Design review: a nanobody against a Streptomyces nuclear transport factor 2 family protein

The starting design is a 113-residue nanobody (VHH) with no reliably predicted position on its target, a nuclear transport factor 2 family protein from an unclassified Streptomyces.

The target sequence, which may be one domain of the protein: MEEPNRSLIGAFWASYATGNLSALRDDVLAADAVWHMPGRHPLSGTYRGTAAICGFLRELGTHDFRAEVLFAGADDRHVVELHDCTSGDGDLAMTWVLVFRIEHGRIAGIRHYPADAHAADTYFRNR

The starting nanobody: DVQLVESGGGLVQPGGSLRLSCAASESDLSNDWMAWYRQGPGEQRELVAVISSDGKPRYADSVKGRFTISRDNAKNMVYLLMSNLRPEDTAVYYCNRLLYRPWGQGTQVTVSS

The predicted pose of the binder on its target:
């Protein structure tokens, strides 16, 4: 069923975009959710649990990324989004894929796939 | 795919009210999260308000308590009621599905004495 999973991802982005991180914890993320950001930069790593994920999202927010969805697809347990992303200062612009894993009506996992991992490493190291 | 037309903008004095409308001509919006964005002079487009498919709204802090987003799924319409308007609310306002493109022409709101 695609519609409930699409709605859940919408709630995620709405909560993030409006700064409502308690809604992420309470309504969107599984308590043991895992967020993985690949790379070799200060924001790279695995963030386990809602407190760690919210901390990561707060730090990511300092870069003022503008993201636009180019494509989204879903099945019963996954949502995949292709984004066109630009940092607020314009120094990082690339496409990113995000894969959300859904369990029991909550986001259980998120993984980033940057189009150019070296550019992402360079950007985040210098910030 | 989806063509959206914003309307209802205009010139208004500080403290005034306007109601913006968003109509889709080709697609049923009833299953989509819908959003209003704005872009002030020389600024980047920013999210103002979102509304879930079942009508639950969320707002940016800068407009919370002054703006109300709503939808009428039977008419395929989304609205933004703006109250207690301030000069910093001056912008072109855009309606769209949350995080999707392309953008419409928008509707200009100017708050000036």
């Amino acid at each position: 069923m695609e519609e409930p999973n699409r709605s859940l991802i919408g709630a995620f982005w709405a909560s993030y975009a409006t700064g409502n991180l308690s809604a992420l914890r309470d309504d969107v993320l599984a308590a043991d959710a895992v967020w993985h950001m690949p790379g070799r930069h200060p924001l790279s790593g695995t963030y386990r649990g809602t407190a760690a994920i919210c901390g990561f999202l707060r730090e990511l927010g300092t870069h003022d990324f503008r993201a636009e969805v180019l494509f989204a697809g879903a099945d019963d347990r996954h949502v995949v989004e292709l984004h066109d992303c630009t940092s607020g200062d314009g120094d990082l612009a690339m496409t990113w894929v995000l894969v959300f894993r859904i369990e029991h009506g909550r986001i259980a996992g998120i993984r980033h796939y940057p189009a150019d991992a070296h550019a992402a490493d360079t950007y985040f190291r210098n910030r | 795919d989806v063509q959206l037309v914003e309307s209802g903008g205009g010139l208004v004095q500080p403290g005034g009210s306007l109601r913006l409308s968003c109509a889709a001509s080709e697609s049923d919006l009833s299953n989509d999260w819908m959003a209003w964005y704005r872009q002030g002079p020389g600024e980047q487009r920013e999210l103002v308000a979102v509304i879930s498919s079942d009508g639950k709204p969320r707002y940016a802090d800068s407009v919370k308590g002054r703006f109300t987003i709503s939808r009428d799924n039977a008419k395929n319409m989304v609205y933004l009621l703006m109250s207690n308007l301030r000069p910093e609310d001056t912008a072109v306002y855009y309606c769209n599905r949350l995080l999707y493109r392309p953008w419409g022409q928008g509707t200009q709101v100017t708050v000036s004495s």

All structures and binding outcomes here are computed rather than measured. Residues are numbered sequentially along each chain, not by an antibody scheme. Each trial alters the reference, meaning the best design so far, and is judged against it.

1. Y100R, in CDR3 of the binder, is predicted to disfavor binding to the target. The change trades an aromatic ring for a long, flexible, positively charged side chain. Neither version has a dependable placement on the target, so no particular contact explains the loss. The starting design remains the reference.

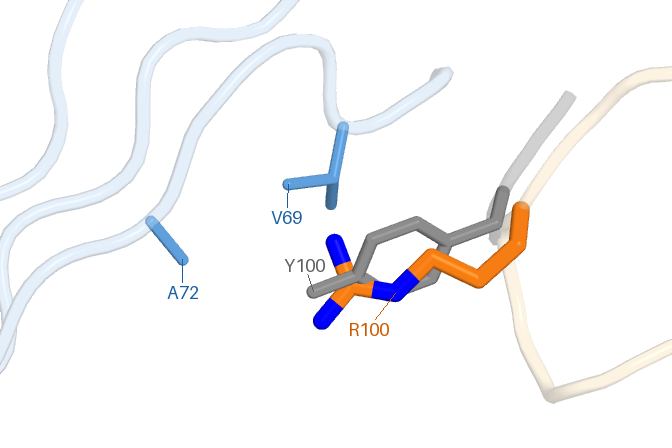
Y100R with target Val69 and Ala72, showing the old side chain in gray, the new one in orange and target residues in blue. Throughout, dashed lines are the polar contacts of just the one model drawn; only those that persist from model to model count as bonds in the text.

2. As a variant of the reference, L98E is a weaker predicted binder of the target. This CDR3 position goes from a hydrophobic side chain to a carboxylate, which is generally costly to bury without a partner. That may be the problem, but the pose is uncertain before and after. Leu98 stays.

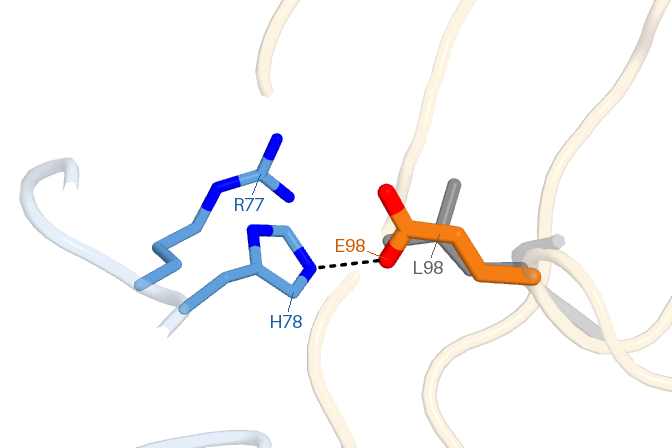
L98E with target Arg77 and His78, the old binder laid onto the new pose.

3. If L99W goes ahead, the reference is expected to be the better binder. Tryptophan keeps this CDR3 position hydrophobic but needs much more room than leucine. The nanobody still finds no settled site, so crowding is only a possible cause. Leu99 is kept.

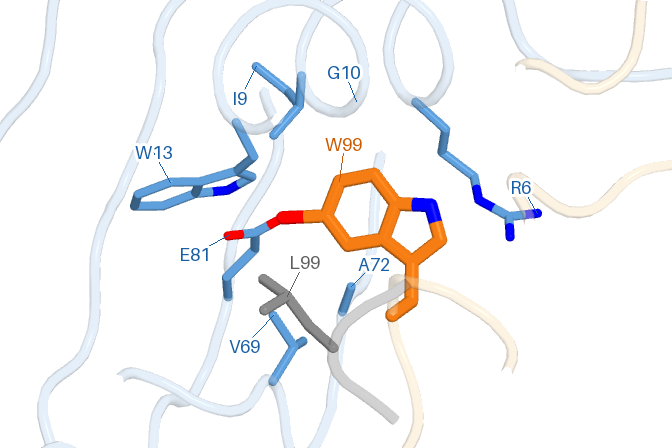
L99W with target residues including Gly10, Trp13 and Val69, the old binder laid onto the new pose.

4. The predicted binding verdict on L98Y in the binder: worsened. Tyrosine brings both a flat ring and a polar hydroxyl to CDR3. With neither design placed reliably, the trial cannot tell which feature is responsible, and the change is dropped.

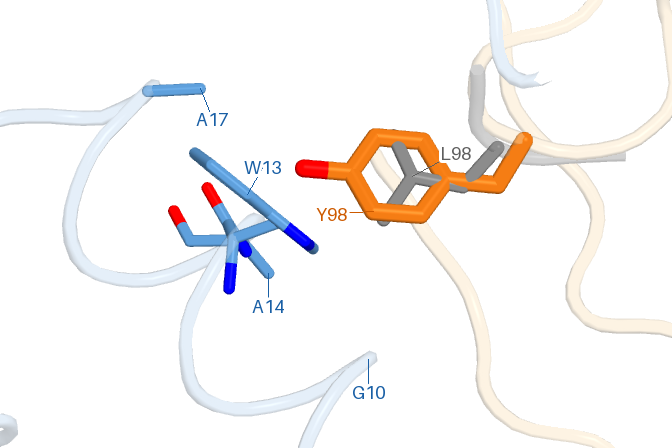
L98Y with target Gly10, Trp13, Ala14 and Ala17.

5. R58S, in CDR2 of the binder, disfavors modelled binding. Serine removes the positive charge and most of the side chain's reach. The loss of either could matter, but there are no trustworthy contacts to compare. Arg58 remains in the reference.

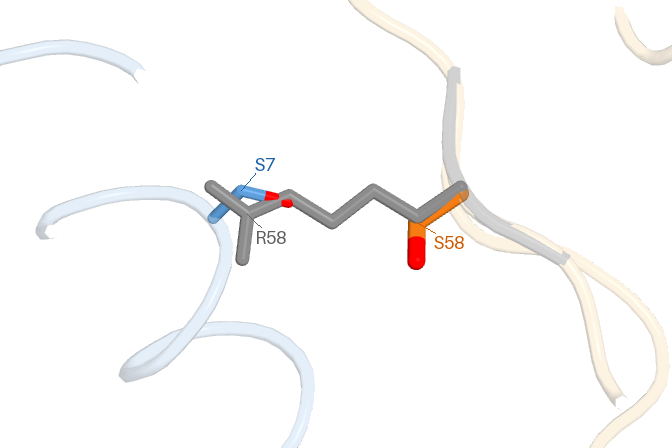
R58S with target Ser7, the old binder laid onto the new pose.

6. The R101F variant is computed to be a weaker binder than the reference. A rigid hydrophobic ring replaces a flexible cation in CDR3, and the binding mode stays unresolved. Removing the charge while keeping a bulky side chain does not help, so the reference is unchanged.

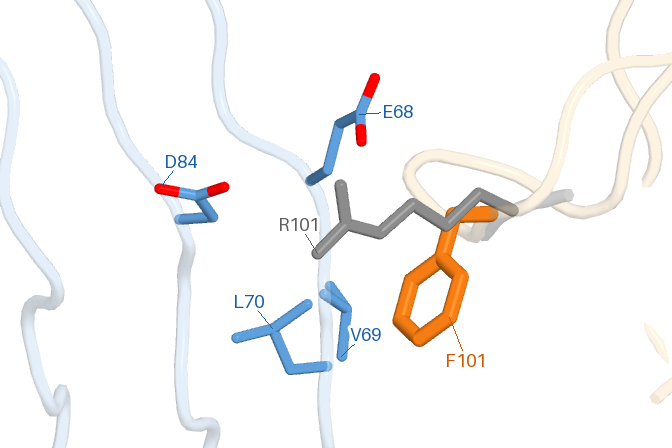
R101F with target Glu68, Val69, Leu70 and Asp84.

7. If S53R is made, the reference remains the better predicted binder. The change puts a long, charged side chain where CDR2 has a small hydroxyl. Neither design docks convincingly, which leaves the decline without a structural explanation. Ser53 is retained.

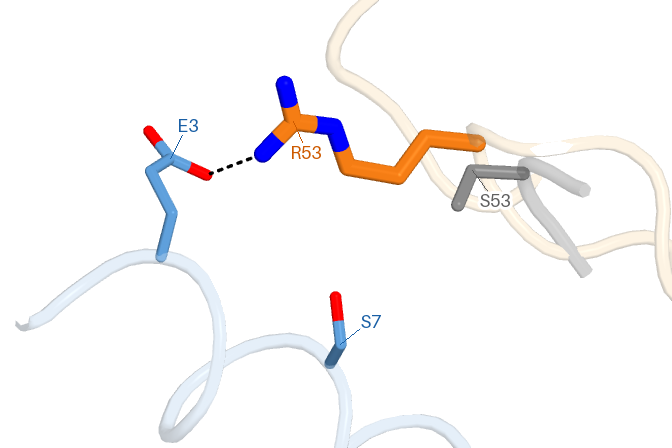
S53R with target Glu3 and Ser7.

8. The computed verdict on L98I: binding holds about steady. Isoleucine matches leucine in size and hydrophobicity and moves the branch closer to the CDR3 backbone, so a similar result is chemically reasonable. The placement is still uncertain, and the reference keeps Leu98.

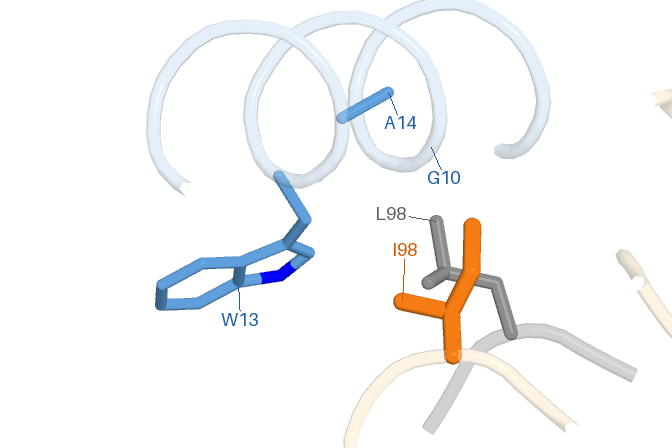
L98I with target Gly10, Trp13 and Ala14.

9. R101G, in CDR3 of the binder, is predicted to favor binding. The nanobody now takes a well-defined pose, in which the backbone of its Gly101 hydrogen-bonds to Glu68 on a target strand. Glycine has no side chain and allows unusual backbone angles, either of which could let the loop approach the strand. Since phenylalanine does worse than arginine here, small size or flexibility is a likelier cause than loss of charge alone. This variant becomes the reference.

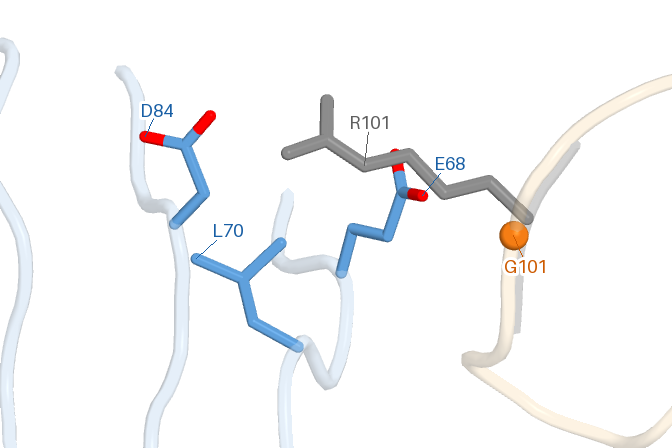
R101G with target Glu68, Leu70 and Asp84.

10. As a variant of the reference, L98F is a stronger predicted binder. In CDR3, Leu98 rests against Trp13 and Ala14 of a target helix; Phe98 keeps both and also reaches Ala17. Elsewhere, binder Trp33 exchanges its hydrogen bond to the backbone of target Ser7 for packing against that residue, and binder Gln44 and Arg58 lose hydrogen bonds to the target backbone at Gly88 and Ala11, respectively. Fuller coverage of the nonpolar patch appears to outweigh these losses. Tyrosine's earlier decline may reflect its hydroxyl, although that trial still has Arg101 in the binder. L98F is carried forward.

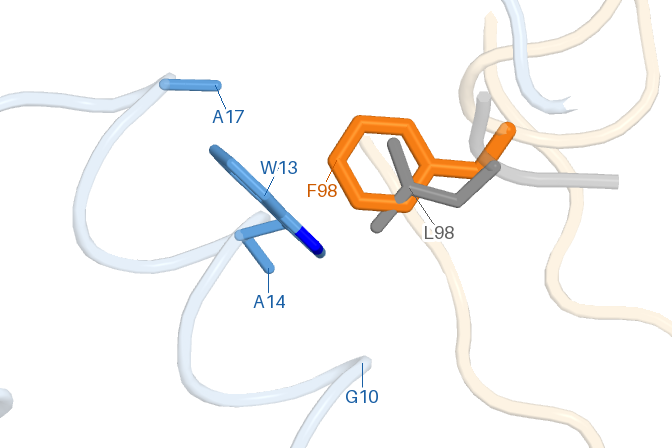
L98F with target Gly10, Trp13, Ala14 and Ala17.

11. If F98M goes ahead, the reference is expected to be by far the better binder. Without the ring lying against target Trp13, Ala14 and Ala17, the whole nanobody loses its defined placement. Methionine is hydrophobic but slender and flexible, which suggests that this patch rewards shape and rigidity as well as nonpolar character. Phe98 stays.

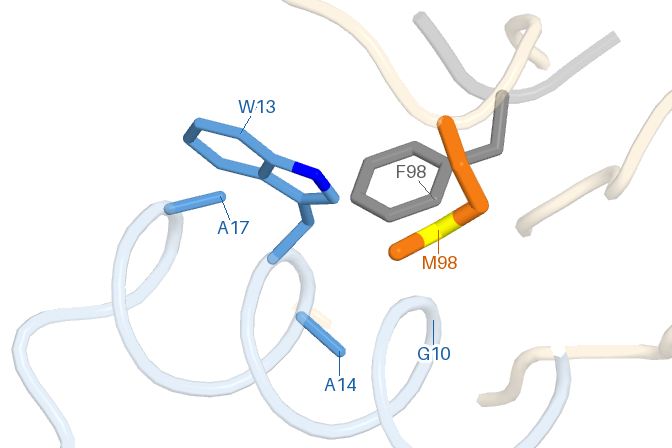
F98M with target Gly10, Trp13, Ala14 and Ala17.

12. The modelled binding verdict on F98T: greatly worsened. Threonine is short and partly polar, and probably cannot span the target surface from Trp13 to Ala17 as phenylalanine does. The pose again becomes unreliable, and the reference keeps Phe98.

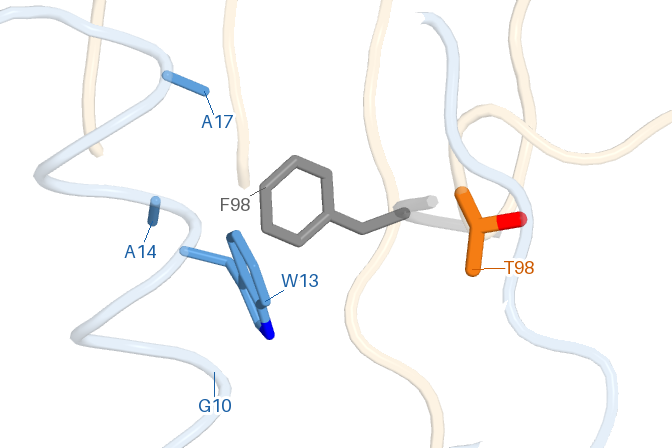
F98T with target Gly10, Trp13, Ala14 and Ala17, the variant laid onto the earlier design's pose.

13. R58Y, in CDR2 of the binder, strongly favors predicted binding. Arg58 lies against target Ala11 and Ala14, whereas Tyr58 contacts Ala14. The backbone hydrogen bond from binder Gly101 to target Glu68 also reappears. An alanine-rich helix face offers a charge no partner and plausibly suits a neutral ring, and serine's earlier decline hints that some bulk is needed too. The contacts alone do not account for so large a gain. R58Y joins the reference.

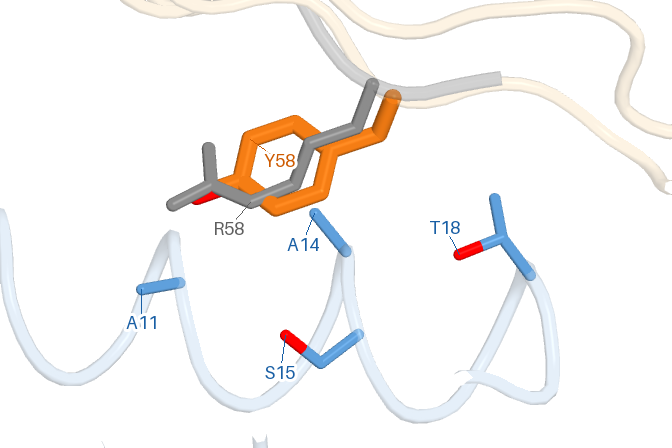
R58Y with target Ala11, Ala14, Ser15 and Thr18.

14. The S53P variant is predicted to bind about as well as the reference. Ser53 in CDR2 hydrogen-bonds to target Glu2, while Pro53 makes no consistent contact with the target. That bond, near the end of the target chain, may be worth little, or proline's stiffening of the loop may offset its loss. The reference keeps Ser53.

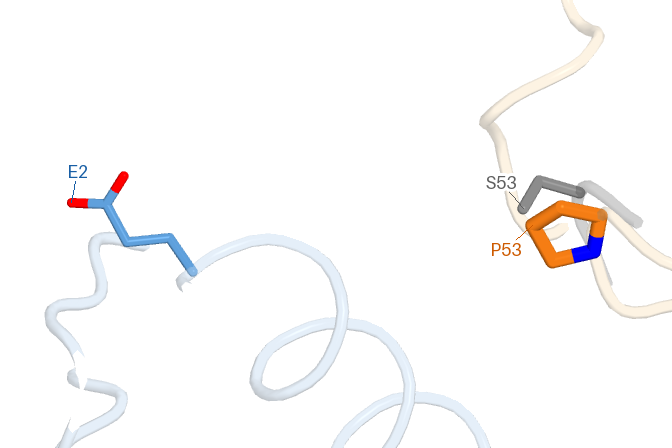
S53P with target Glu2.

15. If W33F, S53P and Y100R go ahead together, the reference is predicted to be outperformed. In CDR1, Phe33 preserves tryptophan's packing against target Ser7, Gly10 and Ala11 but gives up a hydrogen bond to Glu2, and Pro53 loses serine's bond to the same residue. In CDR3, Arg100 leans on target Val69 as tyrosine does, though it brings a positive charge close to target Arg6. Binder framework residue Gln44 gains a hydrogen bond to target Arg66. The bonds to Glu2 thus look dispensable, but no single change can take the credit: S53P alone is about neutral, Y100R alone is unfavorable in the starting design, and W33F is not isolated. All three enter the reference.

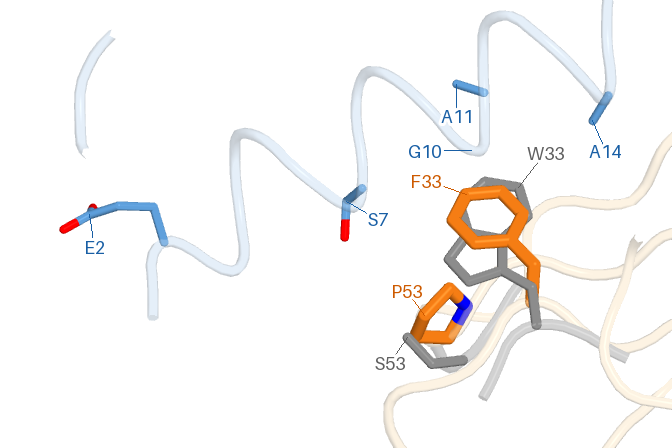
W33F and S53P with target Glu2, Ser7, Gly10, Ala11 and Ala14.

16. The predicted binding verdict on F33W, Y58W and G101Y together: greatly worsened. Binder Trp33 covers the same target Ser7, Gly10 and Ala11 as Phe33. Binder Tyr58, which in this reference lies along target Ala14, Ser15 and Thr18, gives way to a tryptophan that contacts Ala11 and Ala14 and hydrogen-bonds to Ser15. Binder Tyr101 keeps the backbone bond to target Glu68 and adds packing against it. Two links vanish elsewhere: the hydrogen bond from binder Gln44 to target Arg66, and a salt bridge from binder Lys56 to target Asp27. Three larger side chains may shift the nanobody enough to break these, but their separate effects are unknown. None is kept.

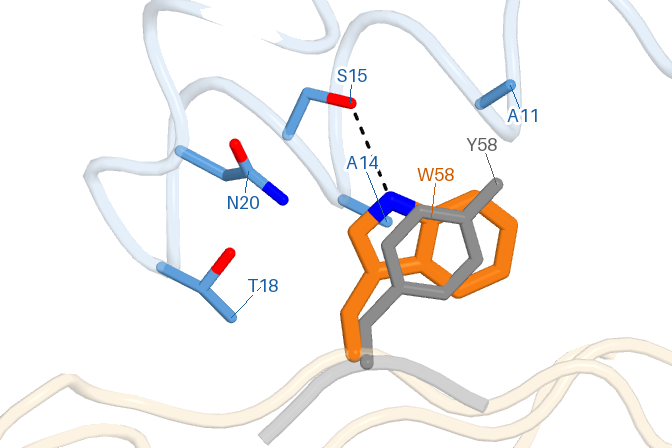
Y58W with target Ala11, Ala14, Ser15, Thr18 and Asn20.

17. F33Y, V50G and Y59F, made together in CDR1 and CDR2, strongly disfavor modelled binding. In the reference, binder Phe33 covers target Ser7, Gly10 and Ala11, Val50 sits against target Ala14, and Tyr59 only grazes target Thr18. The variant has no dependable pose. Glycine could leave a cavity over Ala14, the added hydroxyl at position 33 could fit poorly against the helix, and the one removed at 59 could matter to the nanobody itself. The trial does not separate these possibilities, and the reference stands.

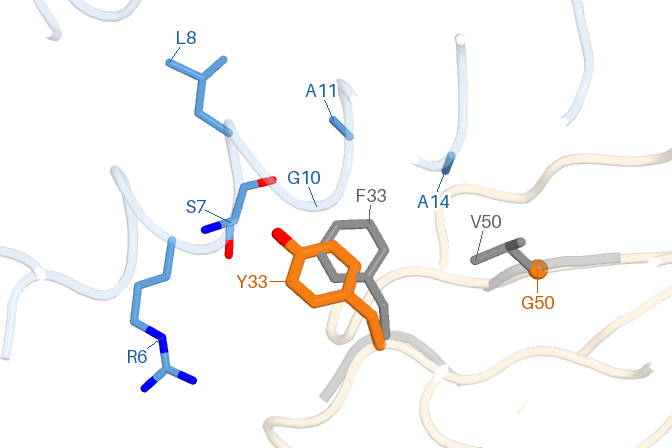
F33Y and V50G with target residues including Ser7, Gly10, Ala11 and Ala14, the variant laid onto the earlier design's pose.

The best design overall comes from trial 15 and carries W33F, S53P, R58Y, L98F, Y100R and R101G. It is predicted to bind far better than the starting design, through a confidently modelled interface.

Its sequence: DVQLVESGGGLVQPGGSLRLSCAASESDLSNDFMAWYRQGPGEQRELVAVISPDGKPYYADSVKGRFTISRDNAKNMVYLLMSNLRPEDTAVYYCNRFLRGPWGQGTQVTVSS

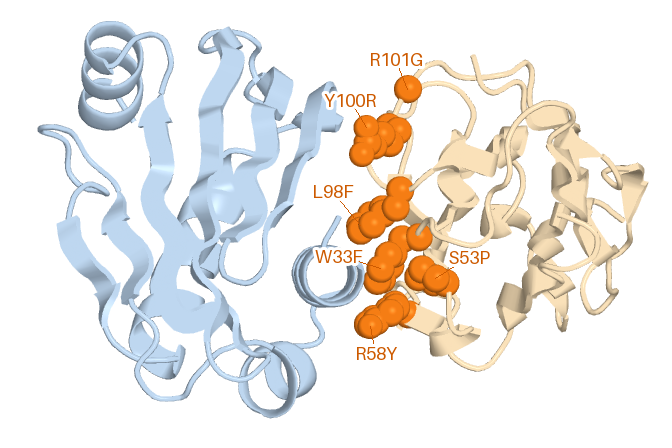
The whole final complex, with the target in pale blue, the binder in pale orange and side chains that differ from the start as orange spheres.

The predictions favor a binder that covers the largely nonpolar face of the target helix from Ser7 to Thr18 with well-fitted, uncharged side chains. The clearest preferences are phenylalanine at binder position 98, over target Trp13, Ala14 and Ala17, and tyrosine at 58, along target Ala14, Ser15 and Thr18. An aromatic ring at binder position 33 covers target Ser7, Gly10 and Ala11, while binder Val50 and framework Leu47 add aliphatic contacts to target Ala14 and Ala17, respectively.

Along the target strand, the predictions favor a close approach by the CDR3 backbone. Binder Gly101 bonds to target Glu68, and binder Leu99 pairs its backbone with target Val69 while nestling against that residue and Trp13. The polar links from binder Lys56 to target Asp27 and from binder Gln44 to target Arg66 look worth preserving, though neither is tested directly. Binder Pro53 and Arg100 have no demonstrated benefit of their own, and the latter sits near a like charge.

On the same computed evidence, the things to avoid in the binder are polar or flexible replacements at 98, tryptophan at 99 and large side chains at 101. Enlarging positions 33, 58 and 101 together is also disfavored, as is the combination that strips the side chain from Val50, although those warnings apply to the changes as groups.